The target was a flavoprotein domain-containing protein, or possibly one domain of it. Its site spanned a strand and neighbouring helices, with hydrophobic side chains and a histidine set among lysines and glutamates.

Target sequence: MKIEHYSFGRITIDGKTYTSDVIIYQGRVDSSWWRKEGHNLNIVDLADVINAKPGVLIVGTGSSGLMKVPKETISHLESKGIKVHVSLTEKAVELFNKLQKVKVVIAALHLTC

Starting minibinder, 87 residues: SIEKEMKKYKKFNKEALKFVKKNDPELYKDLMKEFKGEELDIFLFVILMDFMEENGLTEEDVKNGSPEVLEKFSKYLKKAMKKVMNQ

Structure prediction before any mutation:
Amino acid sequence: MKIEHYSFGRITIDGKTYTSDVIIYQGRVDSSWWRKEGHNLNIVDLADVINAKPGVLIVGTGSSGLMKVPKETISHLESKGIKVHVSLTEKAVELFNKLQKVKVVIAALHLTC
Amino acid sequence: SIEKEMKKYKKFNKEALKFVKKNDPELYKDLMKEFKGEELDIFLFVILMDFMEENGLTEEDVKNGSPEVLEKFSKYLKKAMKKVMNQ
Repeated sequence: MKIEHYSFGRITIDGKTYTSDVIIYQGRVDSSWWRKEGHNLNIVDLADVINAKPGVLIVGTGSSGLMKVPKETISHLESKGIKVHVSLTEKAVELFNKLQKVKVVIAALHLTC
Repeated sequence: SIEKEMKKYKKFNKEALKFVKKNDPELYKDLMKEFKGEELDIFLFVILMDFMEENGLTEEDVKNGSPEVLEKFSKYLKKAMKKVMNQ
């Protein structure tokens, strides 16, 4: 998977443009992903990620960082052997493209604020 | 988070970069070109974790960073960079 472009509210992955929040798995994009609490990323929002058992989860918190990632969520992922990186989505996109070549990486990306 | 965990290995990664700069200047050049800002620190941490798992190394083995460990890690890092640079 390659992220070709990201801007506020838009992401292009392998030639397809998405306008909703996404989870990028190793062979597919989940464009129907939503969070129970819109600005909090909770464990319940990541059940499929946890089942996929990535080496690394990259979380993009939006262009302004408004999606919060509680410490409980990070601790739970780490207890499952998943290493977690959290950054603004622009930086998360750049890191995803580089790390996915050497690791099983999933990206959970908030596209707006 | 990765940022909190990678602080444990910051000295080793610094020594590994010094070792690479001295002994494999082309690899050093490629690392500096490919990774900007904190990306390099994250990449080194992620690759170091794989290296430690594959070689049965503990945090203490890495913190004591023998020349042998640094050399083995630099070779492991070169293989990883080859994948990053080859699509």

All structures and binding outcomes here were computed, and none was measured. Each step altered the best design so far, the incumbent, and its changes were discarded unless noted as kept. Residues belong to the binder unless labelled as the target's.

## Step 1: S1→G, I2→E, V84→I

I2 lay against target K83, V84 and H85, sharing a backbone hydrogen bond with that valine. The backbones of binder S1 and V84 bonded to target E78 and K101, respectively. The sequence containing these changes was predicted to bind far more loosely. No reliable pose emerged, though a charge at position 2 may have spoiled the packing.

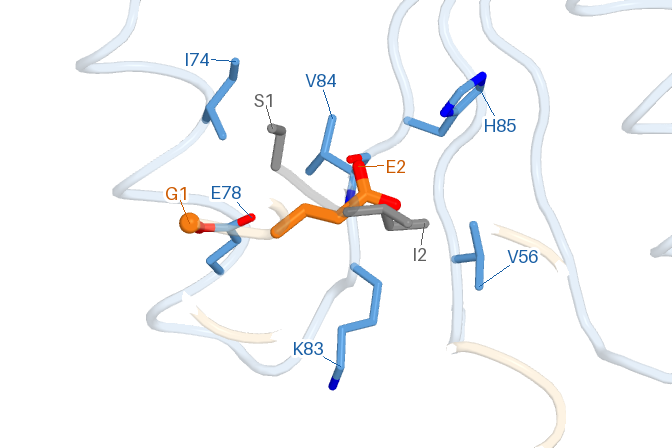
I2→E and S1→G near target E78, K83, V84 and H85, with old side chains gray, new ones orange and target residues blue. In every panel, a dashed line is a polar contact in that particular model; some don't hold up in repeat predictions, and the text doesn't count them.

## Step 2: E39→W

E39, in helix 3, formed a salt bridge with target K98 but sat near the like-charged target E94. The mutant was expected to bind far less avidly than the incumbent. Tryptophan met target K91 and L95 and hydrogen-bonded to target E94, while I42 lost target H85. The large ring probably disturbed neighbouring packing.

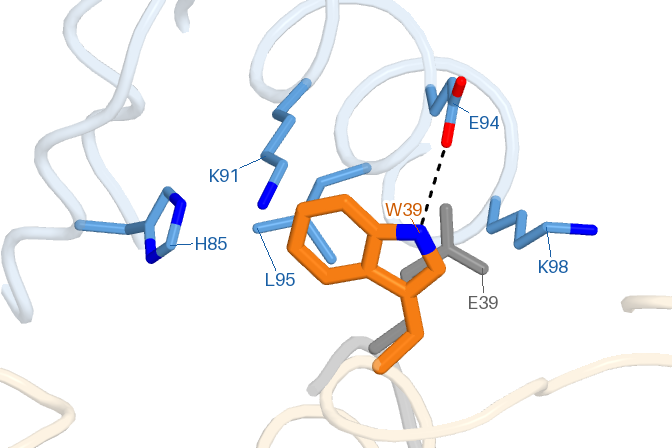
E39→W among target H85, K91, E94, L95 and K98.

## Step 3: E3→Q, E5→Q, E38→D

E3 hydrogen-bonded to target H85, which E38 grazed, and E5 lay near target E78. According to the model, the changes likely had no effect on binding. Q3 kept its bond and added one to the backbone of target V86, while F45 lost target K83. Gains and losses may have cancelled.

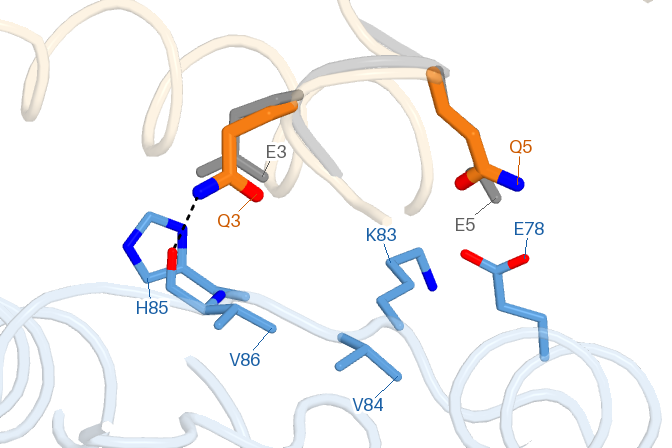
E3→Q and E5→Q beside target E78, H85 and V86.

## Step 4: E5→Q, F35→I

E5 faced the like charge of target E78, and loop residue F35 rested on target K98. This sequence was predicted to bind much more loosely. I35 still touched target K98, but E39 lost its salt bridge there, despite new contacts elsewhere. Since Q5 had been tolerated in step 3, the β-branched isoleucine was the likelier cause, though it was not tested alone.

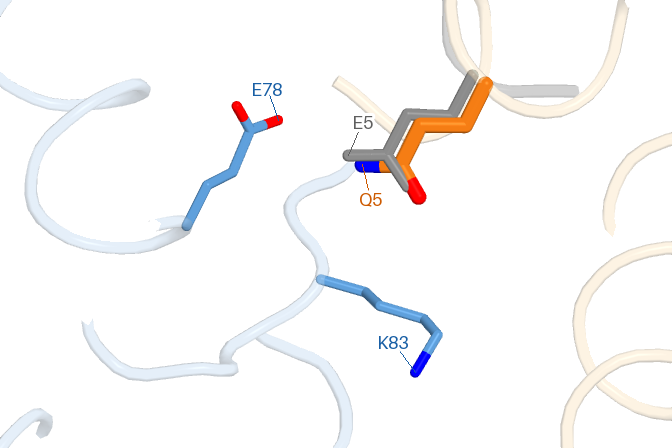
E5→Q near target E78 and K83.

## Step 5: D30→N

D30, in helix 2, had no lasting contact with the target. The mutant was expected to bind more avidly than the incumbent, and the change was kept. N30 made no lasting contact either, so the interface did not explain the benefit of removing this charge.

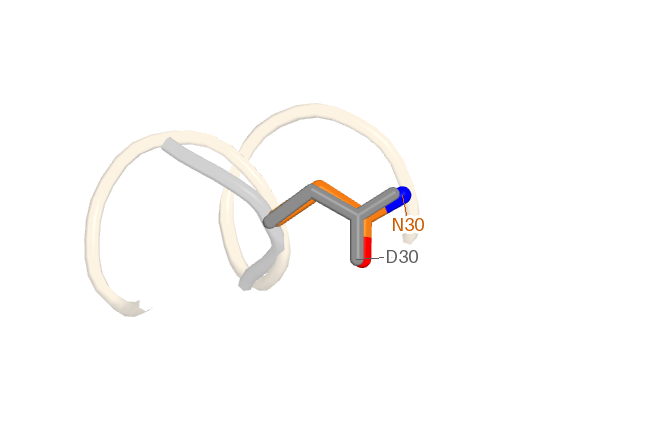
D30→N, with no target residue close enough to draw.

## Step 6: E39→R, F45→W, K83→E

E39 paired with target K98, F45 leaned on target K83, and the binder's own K83 touched target V102. The model indicated that these changes likely diminished binding greatly. It found no dependable pose. Arginine among target lysines, or the bulk of tryptophan, could have been responsible.

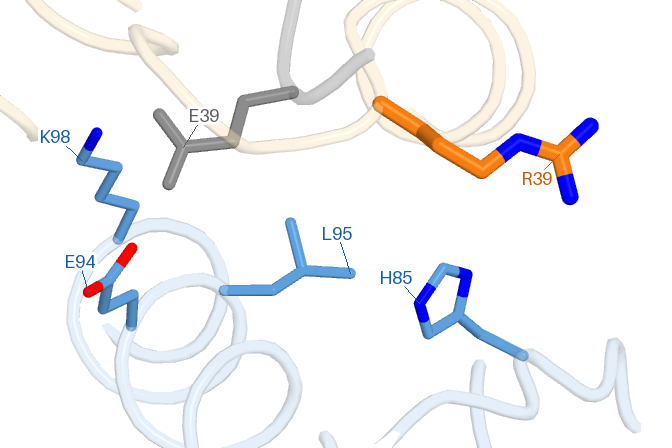
E39→R near target E94, L95 and K98.

## Step 7: N13→L, E39→V

N13, in helix 1, had no regular target partner, whereas E39 bridged to target K98. The sequence containing both changes was predicted to bind more loosely. V39 packed against target E94 and L95, and E34 and E38 gained salt bridges to target K98 and K91, respectively. These plausible contacts left the decline unexplained, and neither change could be singled out.

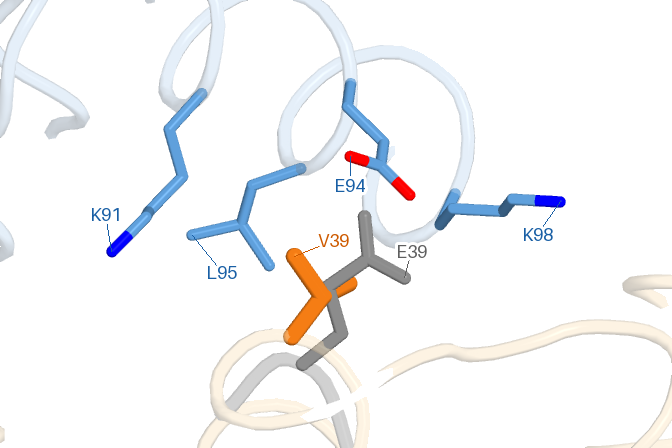
E39→V among target K91, E94, L95 and K98.

## Step 8: I2→V, V46→E

I2 lay along the target strand, and V46, in helix 3, touched target K103. The mutant was expected to bind about as the incumbent did. E46 formed salt bridges with target K83 and K103 and a hydrogen bond with target H85. V2 still packed on the strand, but the first three residues lost their hydrogen bonds to the target, perhaps offsetting the gain.

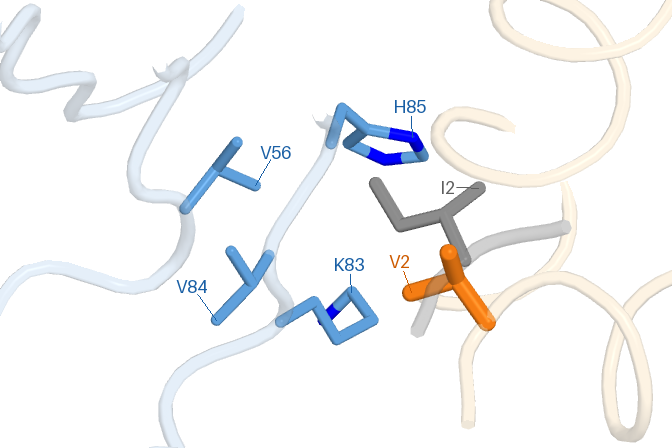
I2→V against target V56, K83, V84 and H85.

## Step 9: E5→T, F43→W

E5 sat near target E78, and F43, in helix 3, brushed target L99 and V102. By the model's account, the pair likely diminished binding sharply. T5 had no steady partner, while W43 packed against target K98 and L99 and bonded to that lysine's backbone. The added contacts offered no explanation for the loss.

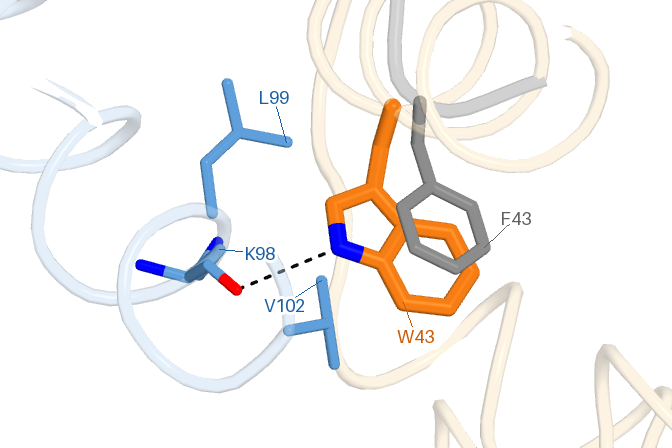
F43→W beside target K98, L99 and V102.

## Step 10: E39→D, D50→E

E39 and D50, both in helix 3, formed salt bridges with target K98 and K103, respectively. The altered sequence was predicted to bind far more loosely. It could not be placed with confidence. Both charges were preserved, which suggested that side-chain length or helix preference mattered at one or both positions.

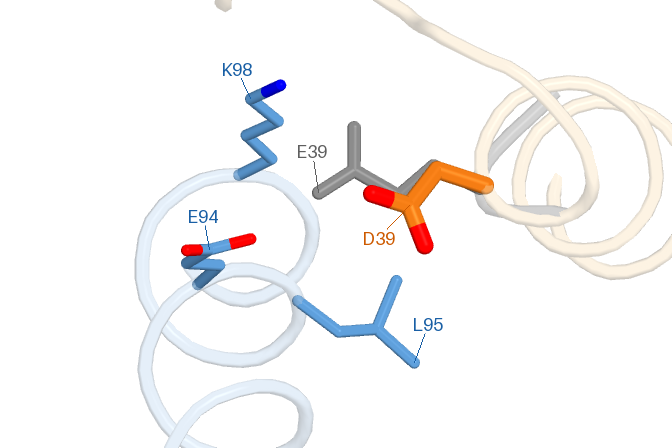
E39→D near target E94, L95 and K98.

## Step 11: S1→I, E34→D

The backbones of S1 and E34 hydrogen-bonded to target E78 and K98, respectively. The mutant was expected to bind less avidly than the incumbent. Both bonds survived and I1 reached target I74, but M49 lost target K83. That loss, or aspartate's poorer fit to a helix, may have contributed.

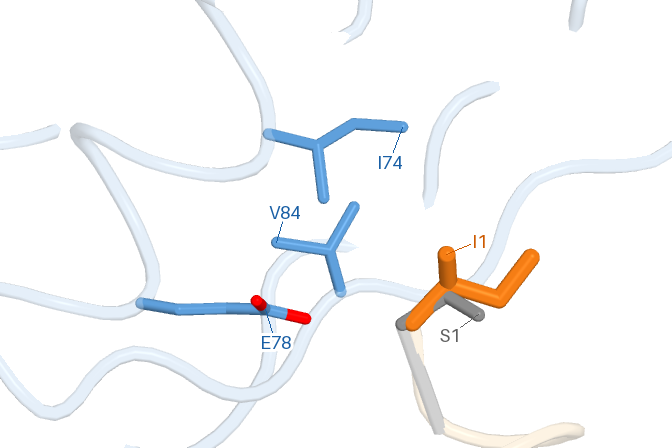
S1→I near target I74, E78 and V84.

## Step 12: I2→V, E39→V, V46→E

I2 rested on the target strand, E39 lay by target E94 and K98, and V46 met target K103. From what the model said, the trio likely enhanced binding, and all three were kept. V2 retained the strand packing, V39 fitted against target K91, E94 and L95, and E46 bridged target K83 and K103. E34 and E38 paired with target K98 and K91.

Only E39→V separated this design from that of step 8, so valine helped in this background, plausibly by relieving repulsion from target E94 while other acids served the lysines. Its different showing in step 7 could have reflected N13→L or the absence of these partners.

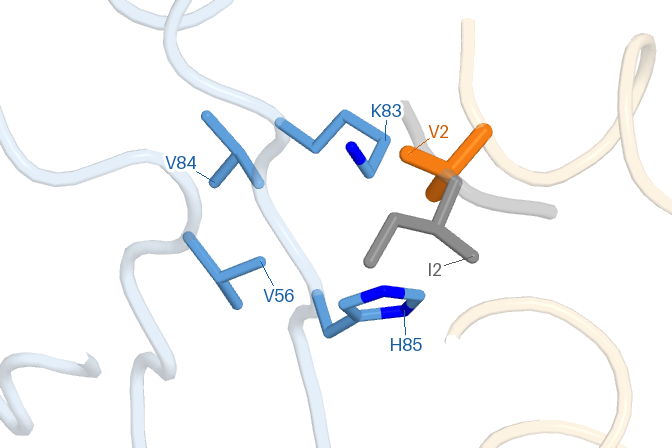
I2→V beside target V56, K83, V84 and H85.

## Step 13: S1→G, A80→Y

S1 now only grazed target E78, as A80, in helix 5, did target V102. The sequence containing these changes was predicted to bind much more loosely. G1 remained marginal and Y80 packed on target V102, but K36 lost target E94 and F43 lost target L99. The larger ring may have shifted the binder.

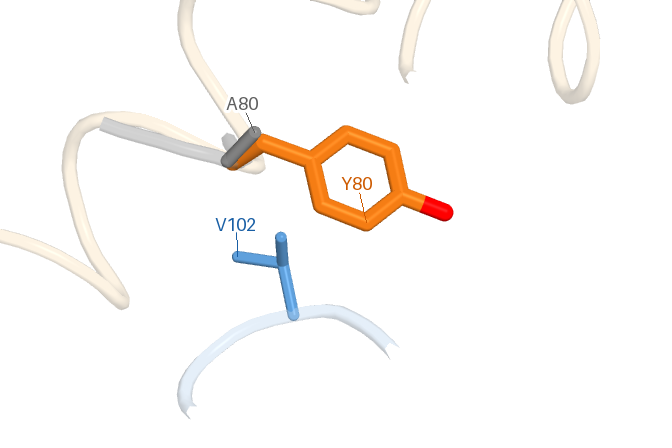
A80→Y beside target V102.

## Step 14: K36→N, V39→F, F43→S

K36 touched target E94, V39 met target K91, E94 and L95, and F43 covered target L99. The mutant was expected to bind far less avidly than the incumbent. N36 and S43 scarcely reached the target, F39 traded target K91 for K98, and I42 and F45 lost target H85. Excess bulk at 39, too little at 43, or both probably upset helix 3's fit.

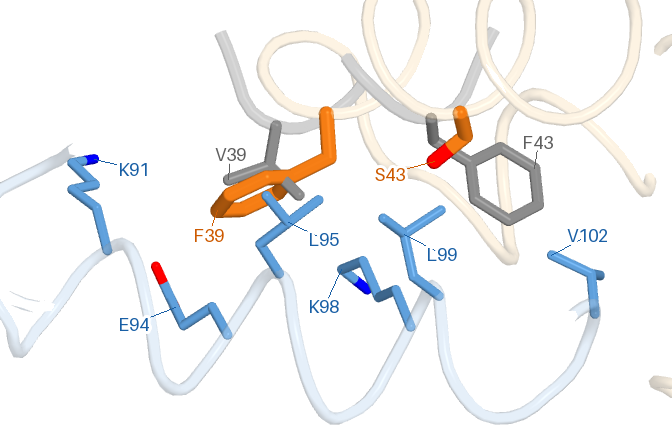
V39→F and F43→S facing target E94, L95, K98 and L99.

## Step 15: F35→D, I47→W, Q87→G

F35, I47 and Q87 lay against target K98, V102 and K101, respectively. According to the model, replacing them likely diminished binding greatly. No convincing pose remained. Aspartate may have removed useful hydrophobic surface, or tryptophan may have crowded target V102.

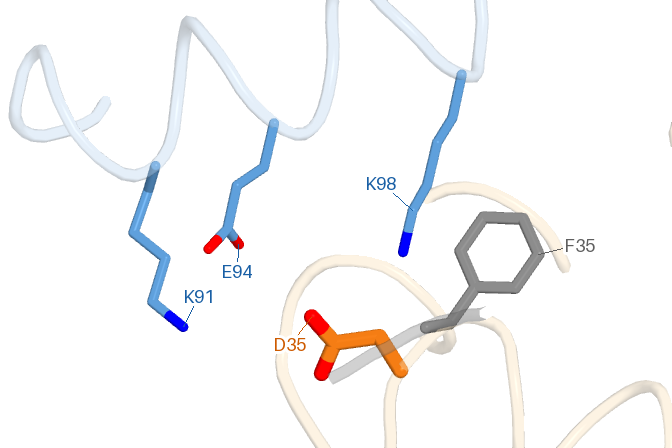
F35→D near target K91, E94 and K98.

## Step 16: F35→L, I47→L

F35 rested on target K98, and I47, in helix 3, on target V102. The sequence containing both leucines was predicted to bind more tightly, and both were kept. Each retained its partner, while F43 gained target V102 and K36 lost target E94. Leucine, hydrophobic without a ring or β-branch, perhaps allowed a closer fit, though neither change was isolated.

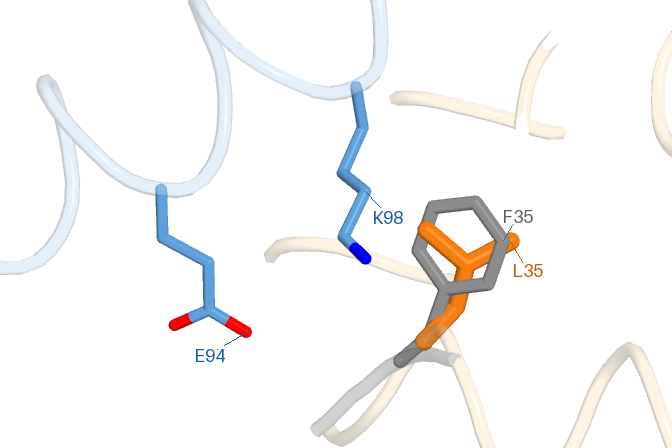
F35→L beside target E94 and K98.

## Step 17: V39→D, I42→F, E46→K

V39 touched target K91, E94 and L95, I42 covered target H85 and L95, and E46 bridged target K83 and K103. The mutant was expected to bind far less avidly than the incumbent. Its pose was uncertain. Repulsion was a plausible cause, since D39 would have faced a glutamate and K46 lysines, and F42 added bulk besides.

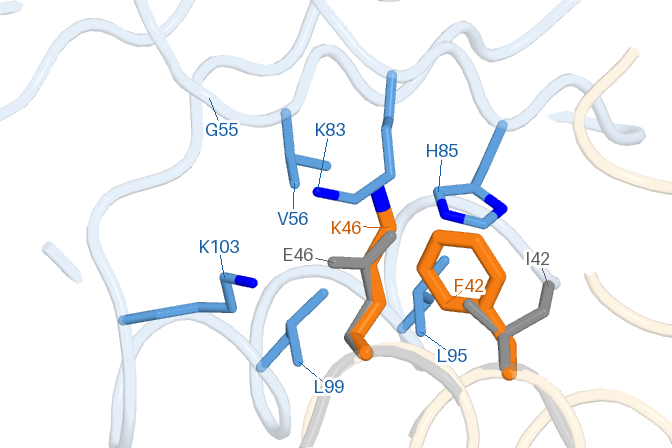
E46→K and I42→F laid onto the earlier design's pose, near target K83, H85, L95 and K103.

## Step 18: V2→L, V39→L, E53→R

V2 sat on target K83, V84 and H85, and V39 on target K91, E94 and L95; E53 had no steady partner. The model indicated that the changes likely diminished binding sharply. L2 lost target V84, both L39 and E38 lost target K91, and R53 stayed unengaged. Compact valine may have fitted better at either site, although the charge reversal could also have mattered.

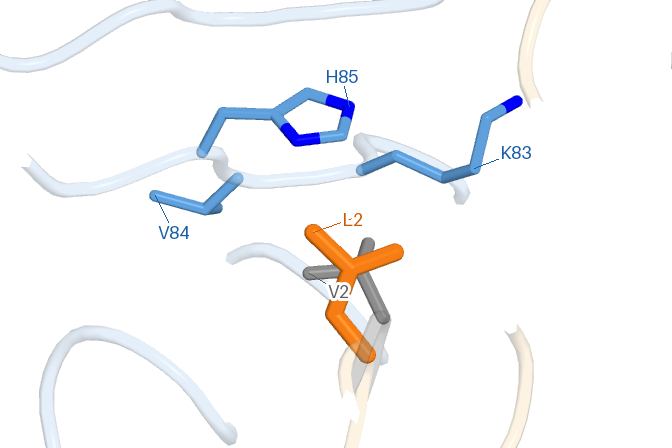
V2→L against target K83, V84 and H85.

## Step 19: E38→S, E46→L

E38 formed a salt bridge with target K91, and E46 with target K83 and K103. The sequence containing these changes was predicted to bind far more loosely. S38 hydrogen-bonded to target K91, and L46 packed on target V56 and L99. These contacts, even with restored hydrogen bonds at the binder's N terminus, apparently could not replace the salt bridges.

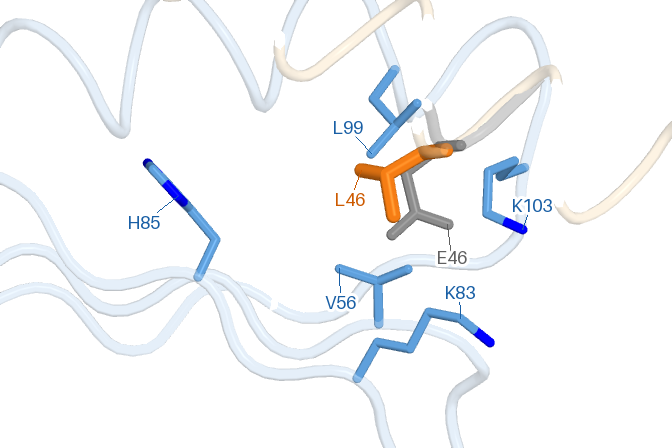
E46→L among target V56, K83, H85, L99 and K103.

## What the predictions favored

The best design came from step 16 and carried I2→V, D30→N, F35→L, E39→V, V46→E and I47→L. It was predicted to bind far better than the start, with a confidently modelled interface.

Final sequence: SVEKEMKKYKKFNKEALKFVKKNDPELYKNLMKELKGEVLDIFLFELLMDFMEENGLTEEDVKNGSPEVLEKFSKYLKKAMKKVMNQ

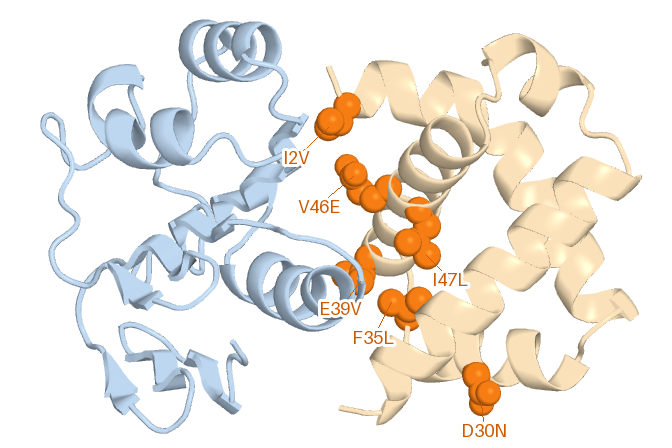
The final complex, with the target pale blue, the binder pale orange and side chains that differ from the start as orange spheres.

Helix 3 carried most of the interface. The predictions favored a hydrophobic face there, with V39 and I42 on target L95, F45 on target K83 and H85, and F43 and L47 on target V102. At the edges, compact V2 lay on the target strand, L35 on target K98, and binder K83 on target V102. Away from the interface, asparagine was preferred to aspartate at 30.

They also favored acids facing the target's lysines: E34 for target K98, E38 for target K91, E46 for target K83 and K103, and D50 for target K103. Position 39, beside target E94, was better served by valine once V2 and E46 were present.

The predictions disfavored tryptophan at 39, along with combinations that put larger rings at 42, 43, 45, 47 or 80, placed positive charge at 39 or 46, or stripped the acids from 38 and 46. Overall, they rewarded closely fitting hydrophobic side chains flanked by well-placed acids, while extra contacts alone were a poor guide.